A helical minibinder against an SMI1 / KNR4 family protein

The starting design was an 88-residue minibinder that rested its second and third helices against the target, an SMI1 / KNR4 family protein from Stappiaceae. All structures and changes in binding were computed, not measured.

Target sequence: MAKAVILDASTGLDEAGLATLEKKLGLALPADYRSFLSQQNGGRPVPECFSFLDDDGPYSDSLVDWFLSVGTDDPSDLLDYCSMYVEDERVPSHMLPIAHDPFGNLILLSLSGDDAGAIYFWDHENEGDADYSNLNYIGKNLDHFLERLFSFQG

Starting binder sequence: PTEEEKKLAERHFKEAIVEAGEIIRETAELLETLPGKEVLKIFENKMMKLMVEKRGLGVHHVDLFRLGEAAPAYMVEIIREVEEARRQ

Predicted starting complex, target first:
Amino acid sequence: MAKAVILDASTGLDEAGLATLEKKLGLALPADYRSFLSQQNGGRPVPECFSFLDDDGPYSDSLVDWFLSVGTDDPSDLLDYCSMYVEDERVPSHMLPIAHDPFGNLILLSLSGDDAGAIYFWDHENEGDADYSNLNYIGKNLDHFLERLFSFQG
Amino acid sequence: PTEEEKKLAERHFKEAIVEAGEIIRETAELLETLPGKEVLKIFENKMMKLMVEKRGLGVHHVDLFRLGEAAPAYMVEIIREVEEARRQ
């Protein structure tokens, strides 16, 4: 499958910008996300939808509303989301918010550990007391996640 | 985007707020015959349809994010109130 096309992206980061970001995060970026930020910086995918396994049964769907940008005046800045979610321990310390859906939920990228590079859906409606039980695995890496996006059918 | 495109997007966002209210009312009526979990799933599907439509009409993604966070939270409160009333 071809990867989703990214629309409305900001200017891609150069190597200095990527290195600065990694220094601020204290963790290296997986190669596919690093490449994504270099070629695209934020934006929205087409197609846009993904499925995740809900606690109670069959797959549920959501969509990637917006990939977060770095170093822009856009309110969806990646480092602002790190401040709101990572620094406040609402998401695991090794995970990076990289996108949001239109319902207050996040798409997270694991930066380290056994699942480095993996993509998760973070469900804000089931946010507990920092037990992270509201995470749902949705992809082994960003490239695979973008290859499996589909159009909303209604 | 041009100033005209921004104004149109703002109009569509105001319409989205009204339409989300209609979805809340419509799906809340289903609580008379359906469990809250099932009603919430129906509500969420209708909201997904609304969000996709308004995203396509150029409504800003931050505005959609705010609406999509607020409307389900309000619907969850309605469901809780109805289910509490049933226990009495």

On binder helix 2, M47, M48, K49, M51 and V52 covered a largely hydrophobic patch formed by target S62, L63, P102, F103 and F152. Binder K41 and R55 made salt bridges with target D54 and D65, respectively. From helix 3, H61 met target W66 and S76, V62 met target P75, and F65 lay against target H100 and G104.

Each mutant carried one edit to the binder and was compared with the reference, the best design so far, initially the starting design.

L64A, in helix 3, was expected to hurt binding. Both leucine and alanine only grazed target D65 and P102, so direct contacts explained little. The cost may have been indirect: among other shifts, binder M51 lost its packing on target F103.

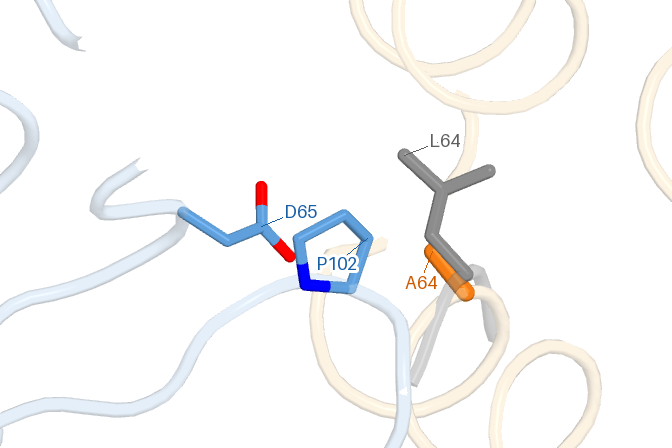
L64A near target D65 and P102, with the old side chain gray, the new one orange and target residues blue. Dashes in these pictures mark polar contacts in a single prediction; the text counts only contacts that most of the models share.

The predicted effect of H61N, also in helix 3, was negative. Histidine had packed against target W66 and hydrogen-bonded to target S76, whereas asparagine could not be placed reliably. Though polar, it perhaps lacked the size to do both jobs.

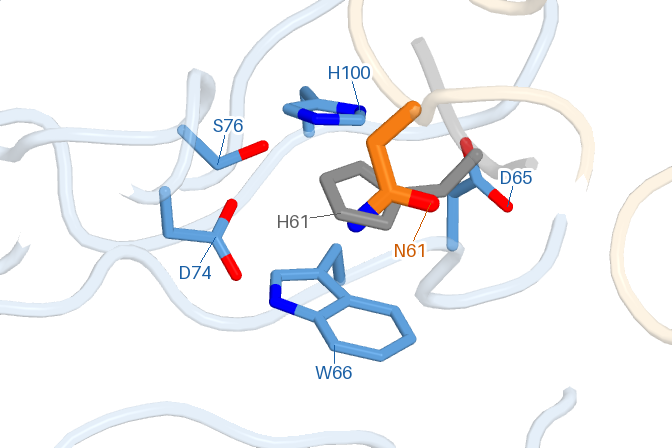
H61N with target D65, W66, D74, S76 and H100.

In helix 2, R55Y was expected to hurt. Despite the nearby positive charge of target R44, arginine had packed against that residue and target E48, hydrogen-bonded to the target's P45 backbone and paired with its D65. Tyrosine's position was uncertain, but a neutral ring could not keep the salt bridge, a likely cost.

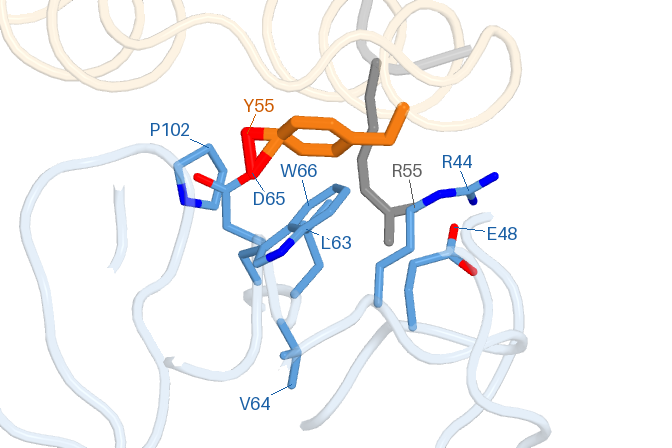
R55Y with target residues including R44, E48 and D65.

M51V, in helix 2, had an essentially neutral predicted effect. Methionine had reached target P102 and F103, while the shorter valine kept only P102. The contact with the aromatic ring seemed dispensable from this position.

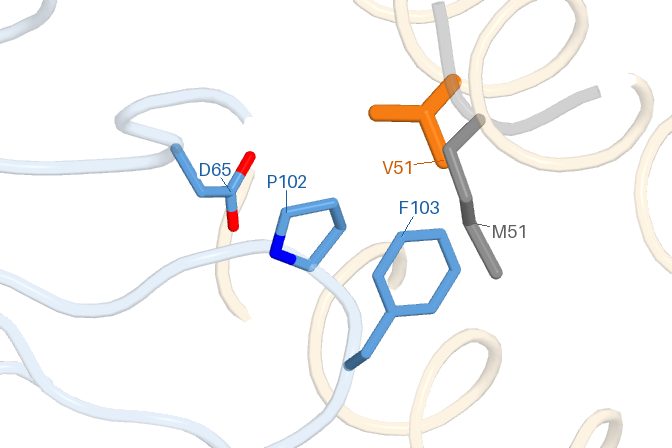
M51V beside target D65, P102 and F103.

For G68Y, in helix 3, the predicted effect was strongly negative. Glycine had sat at the edge of contact with target P102 and F103, and no dependable pose emerged for tyrosine. The helix probably passed too close to this target loop to admit a large ring.

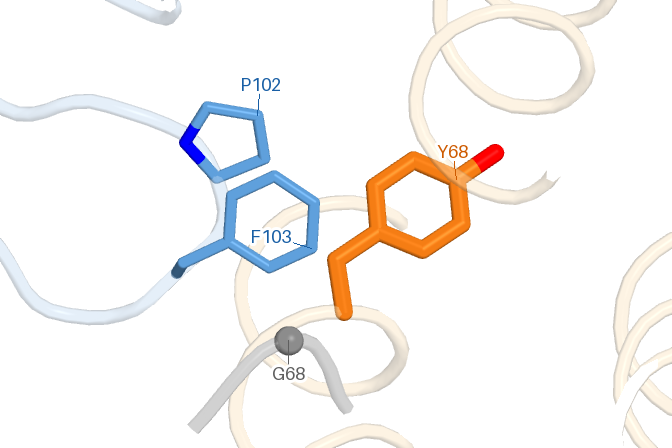
G68Y facing target P102 and F103.

H61I was expected to hurt. The model left isoleucine's placement unresolved, but a hydrocarbon side chain could not replace histidine's hydrogen bond to target S76. Together with the asparagine mutant, this suggested that the site beside target W66 needed both reach and polarity.

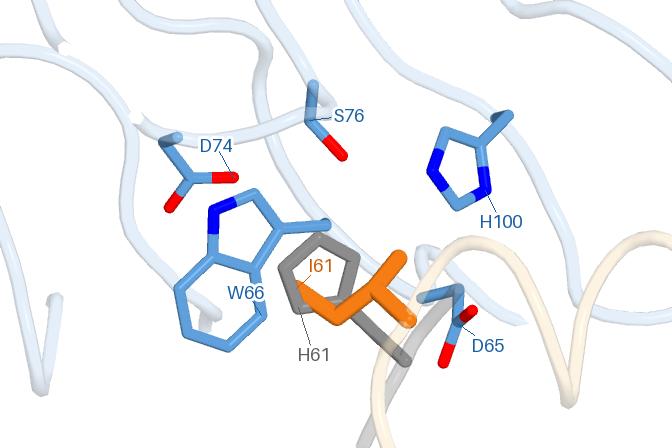
H61I with target D65, W66, D74, S76 and H100.

H60I, in the loop before helix 3, was expected neither to help nor to hurt. Neither side chain held a lasting contact with the target, which probably explained the indifference.

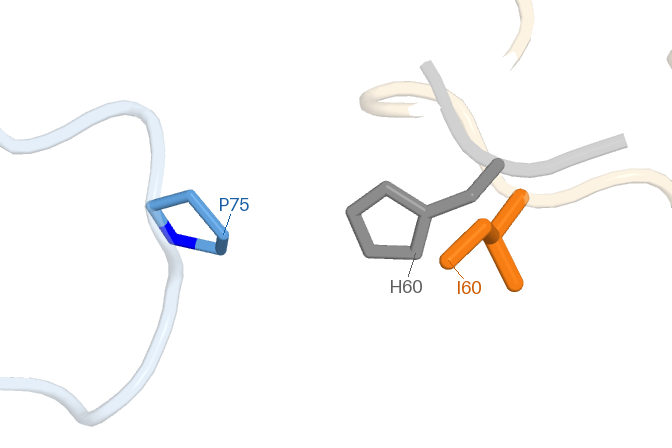
H60I shown with target P75.

The predicted effect of E69V, in helix 3, was positive. Glutamate had brushed target P102, F103, G104 and H124, and valine still brushed all but H124. With no firm new contact, the benefit may have come from removing a charge beside a nonpolar loop, where it would be less well hydrated. This mutant became the reference.

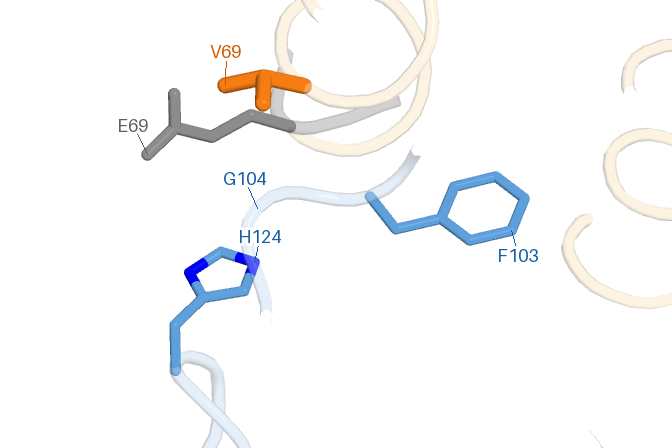
E69V near target F103, G104 and H124.

V52L, in helix 2, was expected to help greatly. Valine had packed only against target F152, while leucine, one carbon longer, also reached target L63 and apparently filled the hydrophobic patch better. Elsewhere, binder K41 gained a hydrogen bond to target S60, and binder E44 and N45 settled against target F103 and F152, respectively. Binder M51 lost target F103, and binder R55 lost target P45 and E48. The edit joined E69V in the reference.

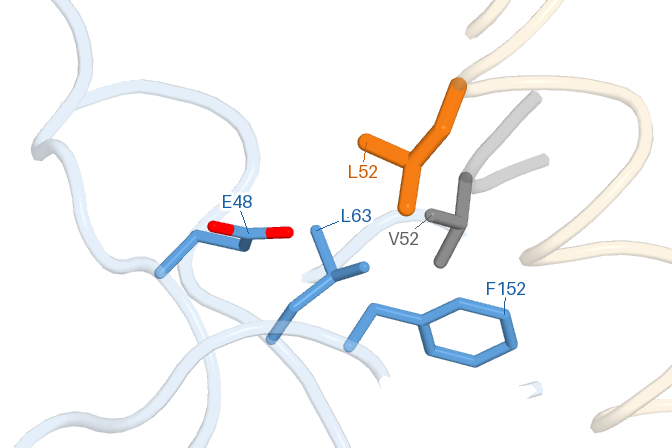
V52L with target E48, L63 and F152.

At the same position, L52M had a strongly negative predicted effect. Methionine kept leucine's contacts with target L63 and F152 and added target E48, but the recent gains at binder K41, E44 and N45 disappeared. Binder E44 also approached the like charge of target E125. Reach alone seemed insufficient, and leucine's branched shape may have seated the helix better.

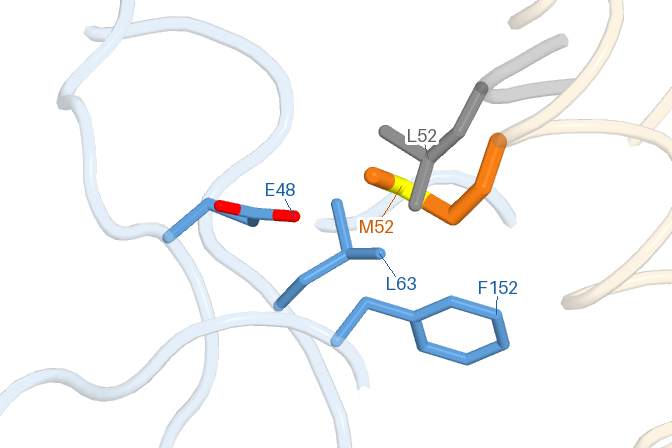
L52M with target E48, L63 and F152.

M47W, in helix 2, was expected to hurt badly. Methionine had rested on target F103. Tryptophan kept that contact, packed against target P102 and hydrogen-bonded to its backbone, so the local contacts did not explain the result. Its bulk may have disturbed the wider fit, since binder K41 lost target S60 and binder F65 lost target P102.

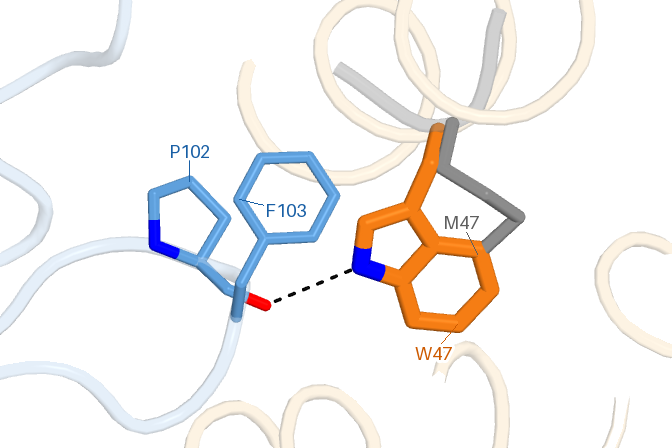
M47W beside target P102 and F103.

In helix 3, P72H was expected to help. Proline had touched target F103, and histidine lay against both that ring and target E125. Binder M48, V69 and V76 also gained packing on target P102, F103 and E125, respectively. The larger side chain and relief from proline's strain on a helix may both have contributed. The reference now carried E69V, V52L and P72H.

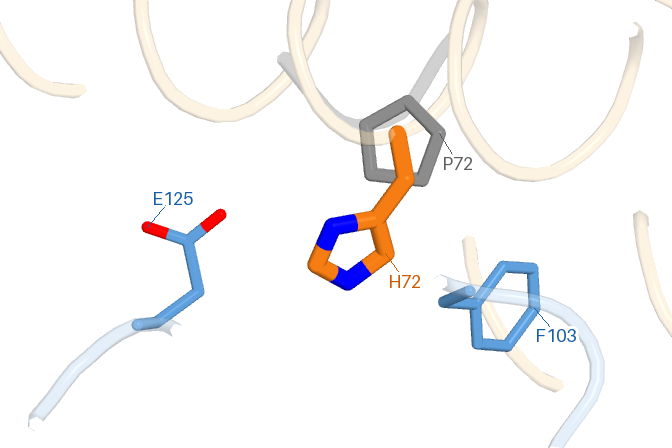
P72H with target F103 and E125.

K37A, in helix 2, made little predicted difference. Lysine's salt bridge with target D56 vanished, and alanine found no stable partner. Exposed ion pairs often contribute little because water competes for both charges, which may have applied here.

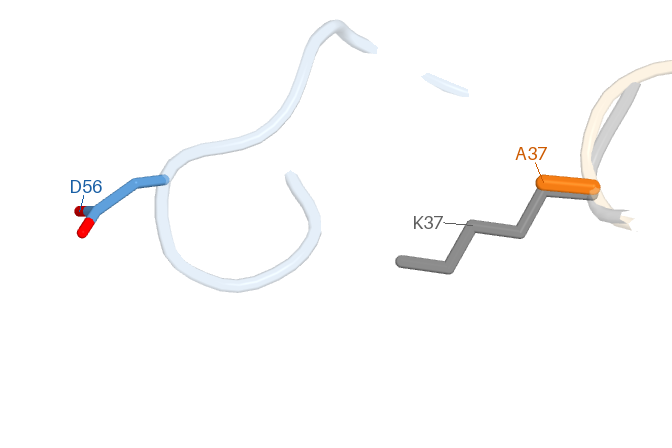
K37A shown with target D56.

The predicted effect of K41M, one helical turn along, was about neutral. Methionine only skimmed target S60, to which lysine had hydrogen-bonded. A new salt bridge between binder K37 and target D54 may have compensated.

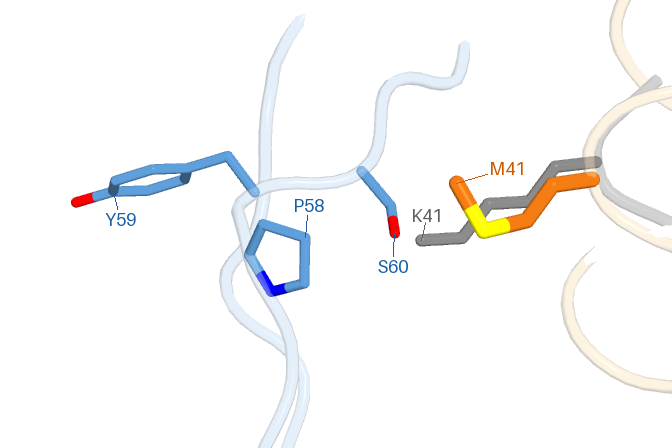
K41M near target P58, Y59 and S60.

K49G, in helix 2, was expected to leave binding much as it was. Lysine had leaned on target F152, which glycine scarcely reached. Binder M48 lost target P102, while binder R80 gained a salt bridge with target E125. Either the lysine's packing was minor or these changes balanced.

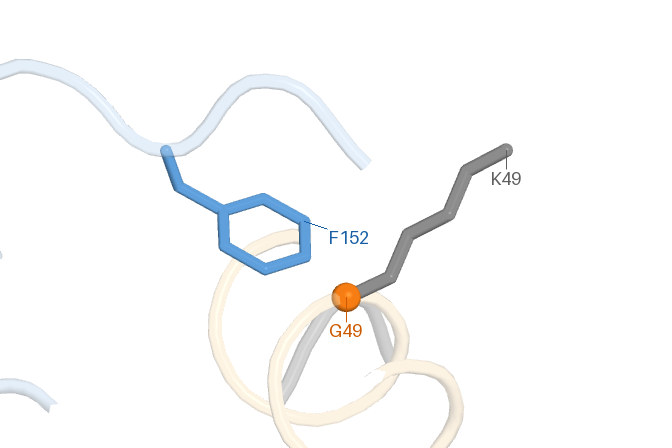
K49G beside target F152.

H61R had no appreciable predicted effect. In this reference, histidine packed against target W66 and hydrogen-bonded to target D74. Arginine kept the packing, formed a salt bridge with that aspartate and hydrogen-bonded to target S76. Unlike asparagine and isoleucine, tried in an earlier reference, it apparently supplied both reach and polarity.

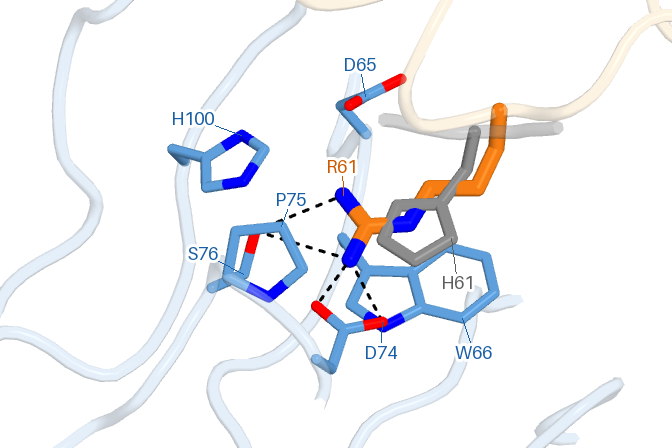
H61R with target residues including W66, D74 and S76.

For N45M, in helix 2, the predicted effect was negligible. Asparagine had lightly touched target F152 and G154, and methionine packed more fully against the phenylalanine. Extra cover may have added little to a ring already contacted by binder M48, K49 and L52.

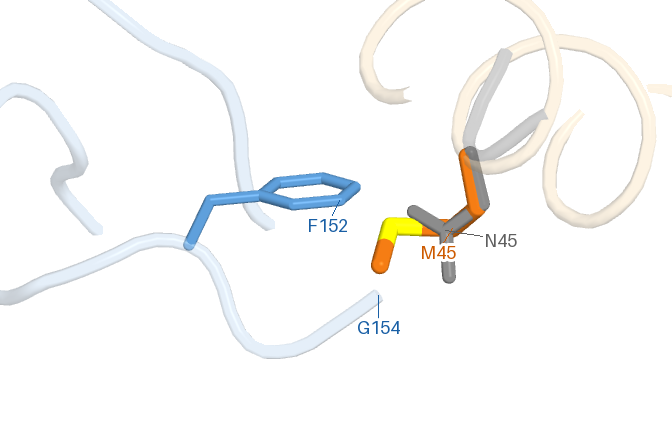
N45M near target F152 and G154.

The best design of the series combined V52L, E69V and P72H. Its predicted binding was far better than that of the starting design, and its interface was modelled with confidence.

Final binder sequence: PTEEEKKLAERHFKEAIVEAGEIIRETAELLETLPGKEVLKIFENKMMKLMLEKRGLGVHHVDLFRLGVAAHAYMVEIIREVEEARRQ

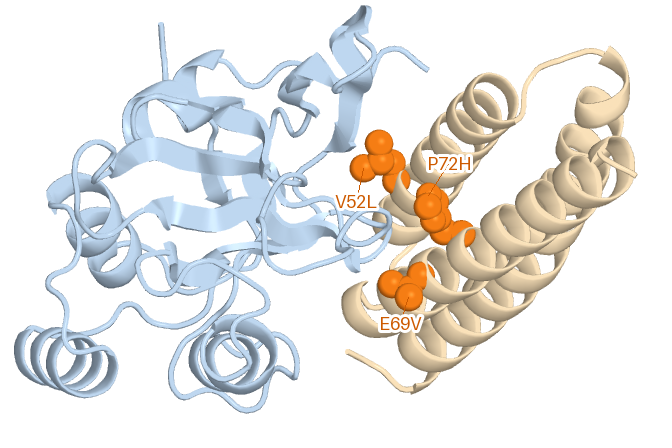
The final complex, with the target pale blue, the binder pale orange and the side chains that differ from the start as orange spheres.

Overall, the predictions favored a binder that closely fitted the hydrophobic surface of target L63, P102, F103 and F152. Binder M48 and F65 contacted this surface, though neither was varied. Among the binder positions tested, the predictions preferred leucine to valine or methionine at 52, uncharged valine to glutamate at 69, and histidine to proline at 72. They also favored keeping methionine at 47, glycine at 68, arginine at 55 opposite target D65, and a sizeable hydrogen-bonding side chain, histidine or arginine, at 61 beside target W66.

The choices to avoid on the binder, by these predictions, were bulky aromatics at 47 and 68, methionine at 52, tyrosine at 55, asparagine or isoleucine at 61, and alanine in place of leucine at 64. Binder positions 37, 41, 45, 49, 51 and 60 each tolerated the one substitution tried, with little predicted gain or loss.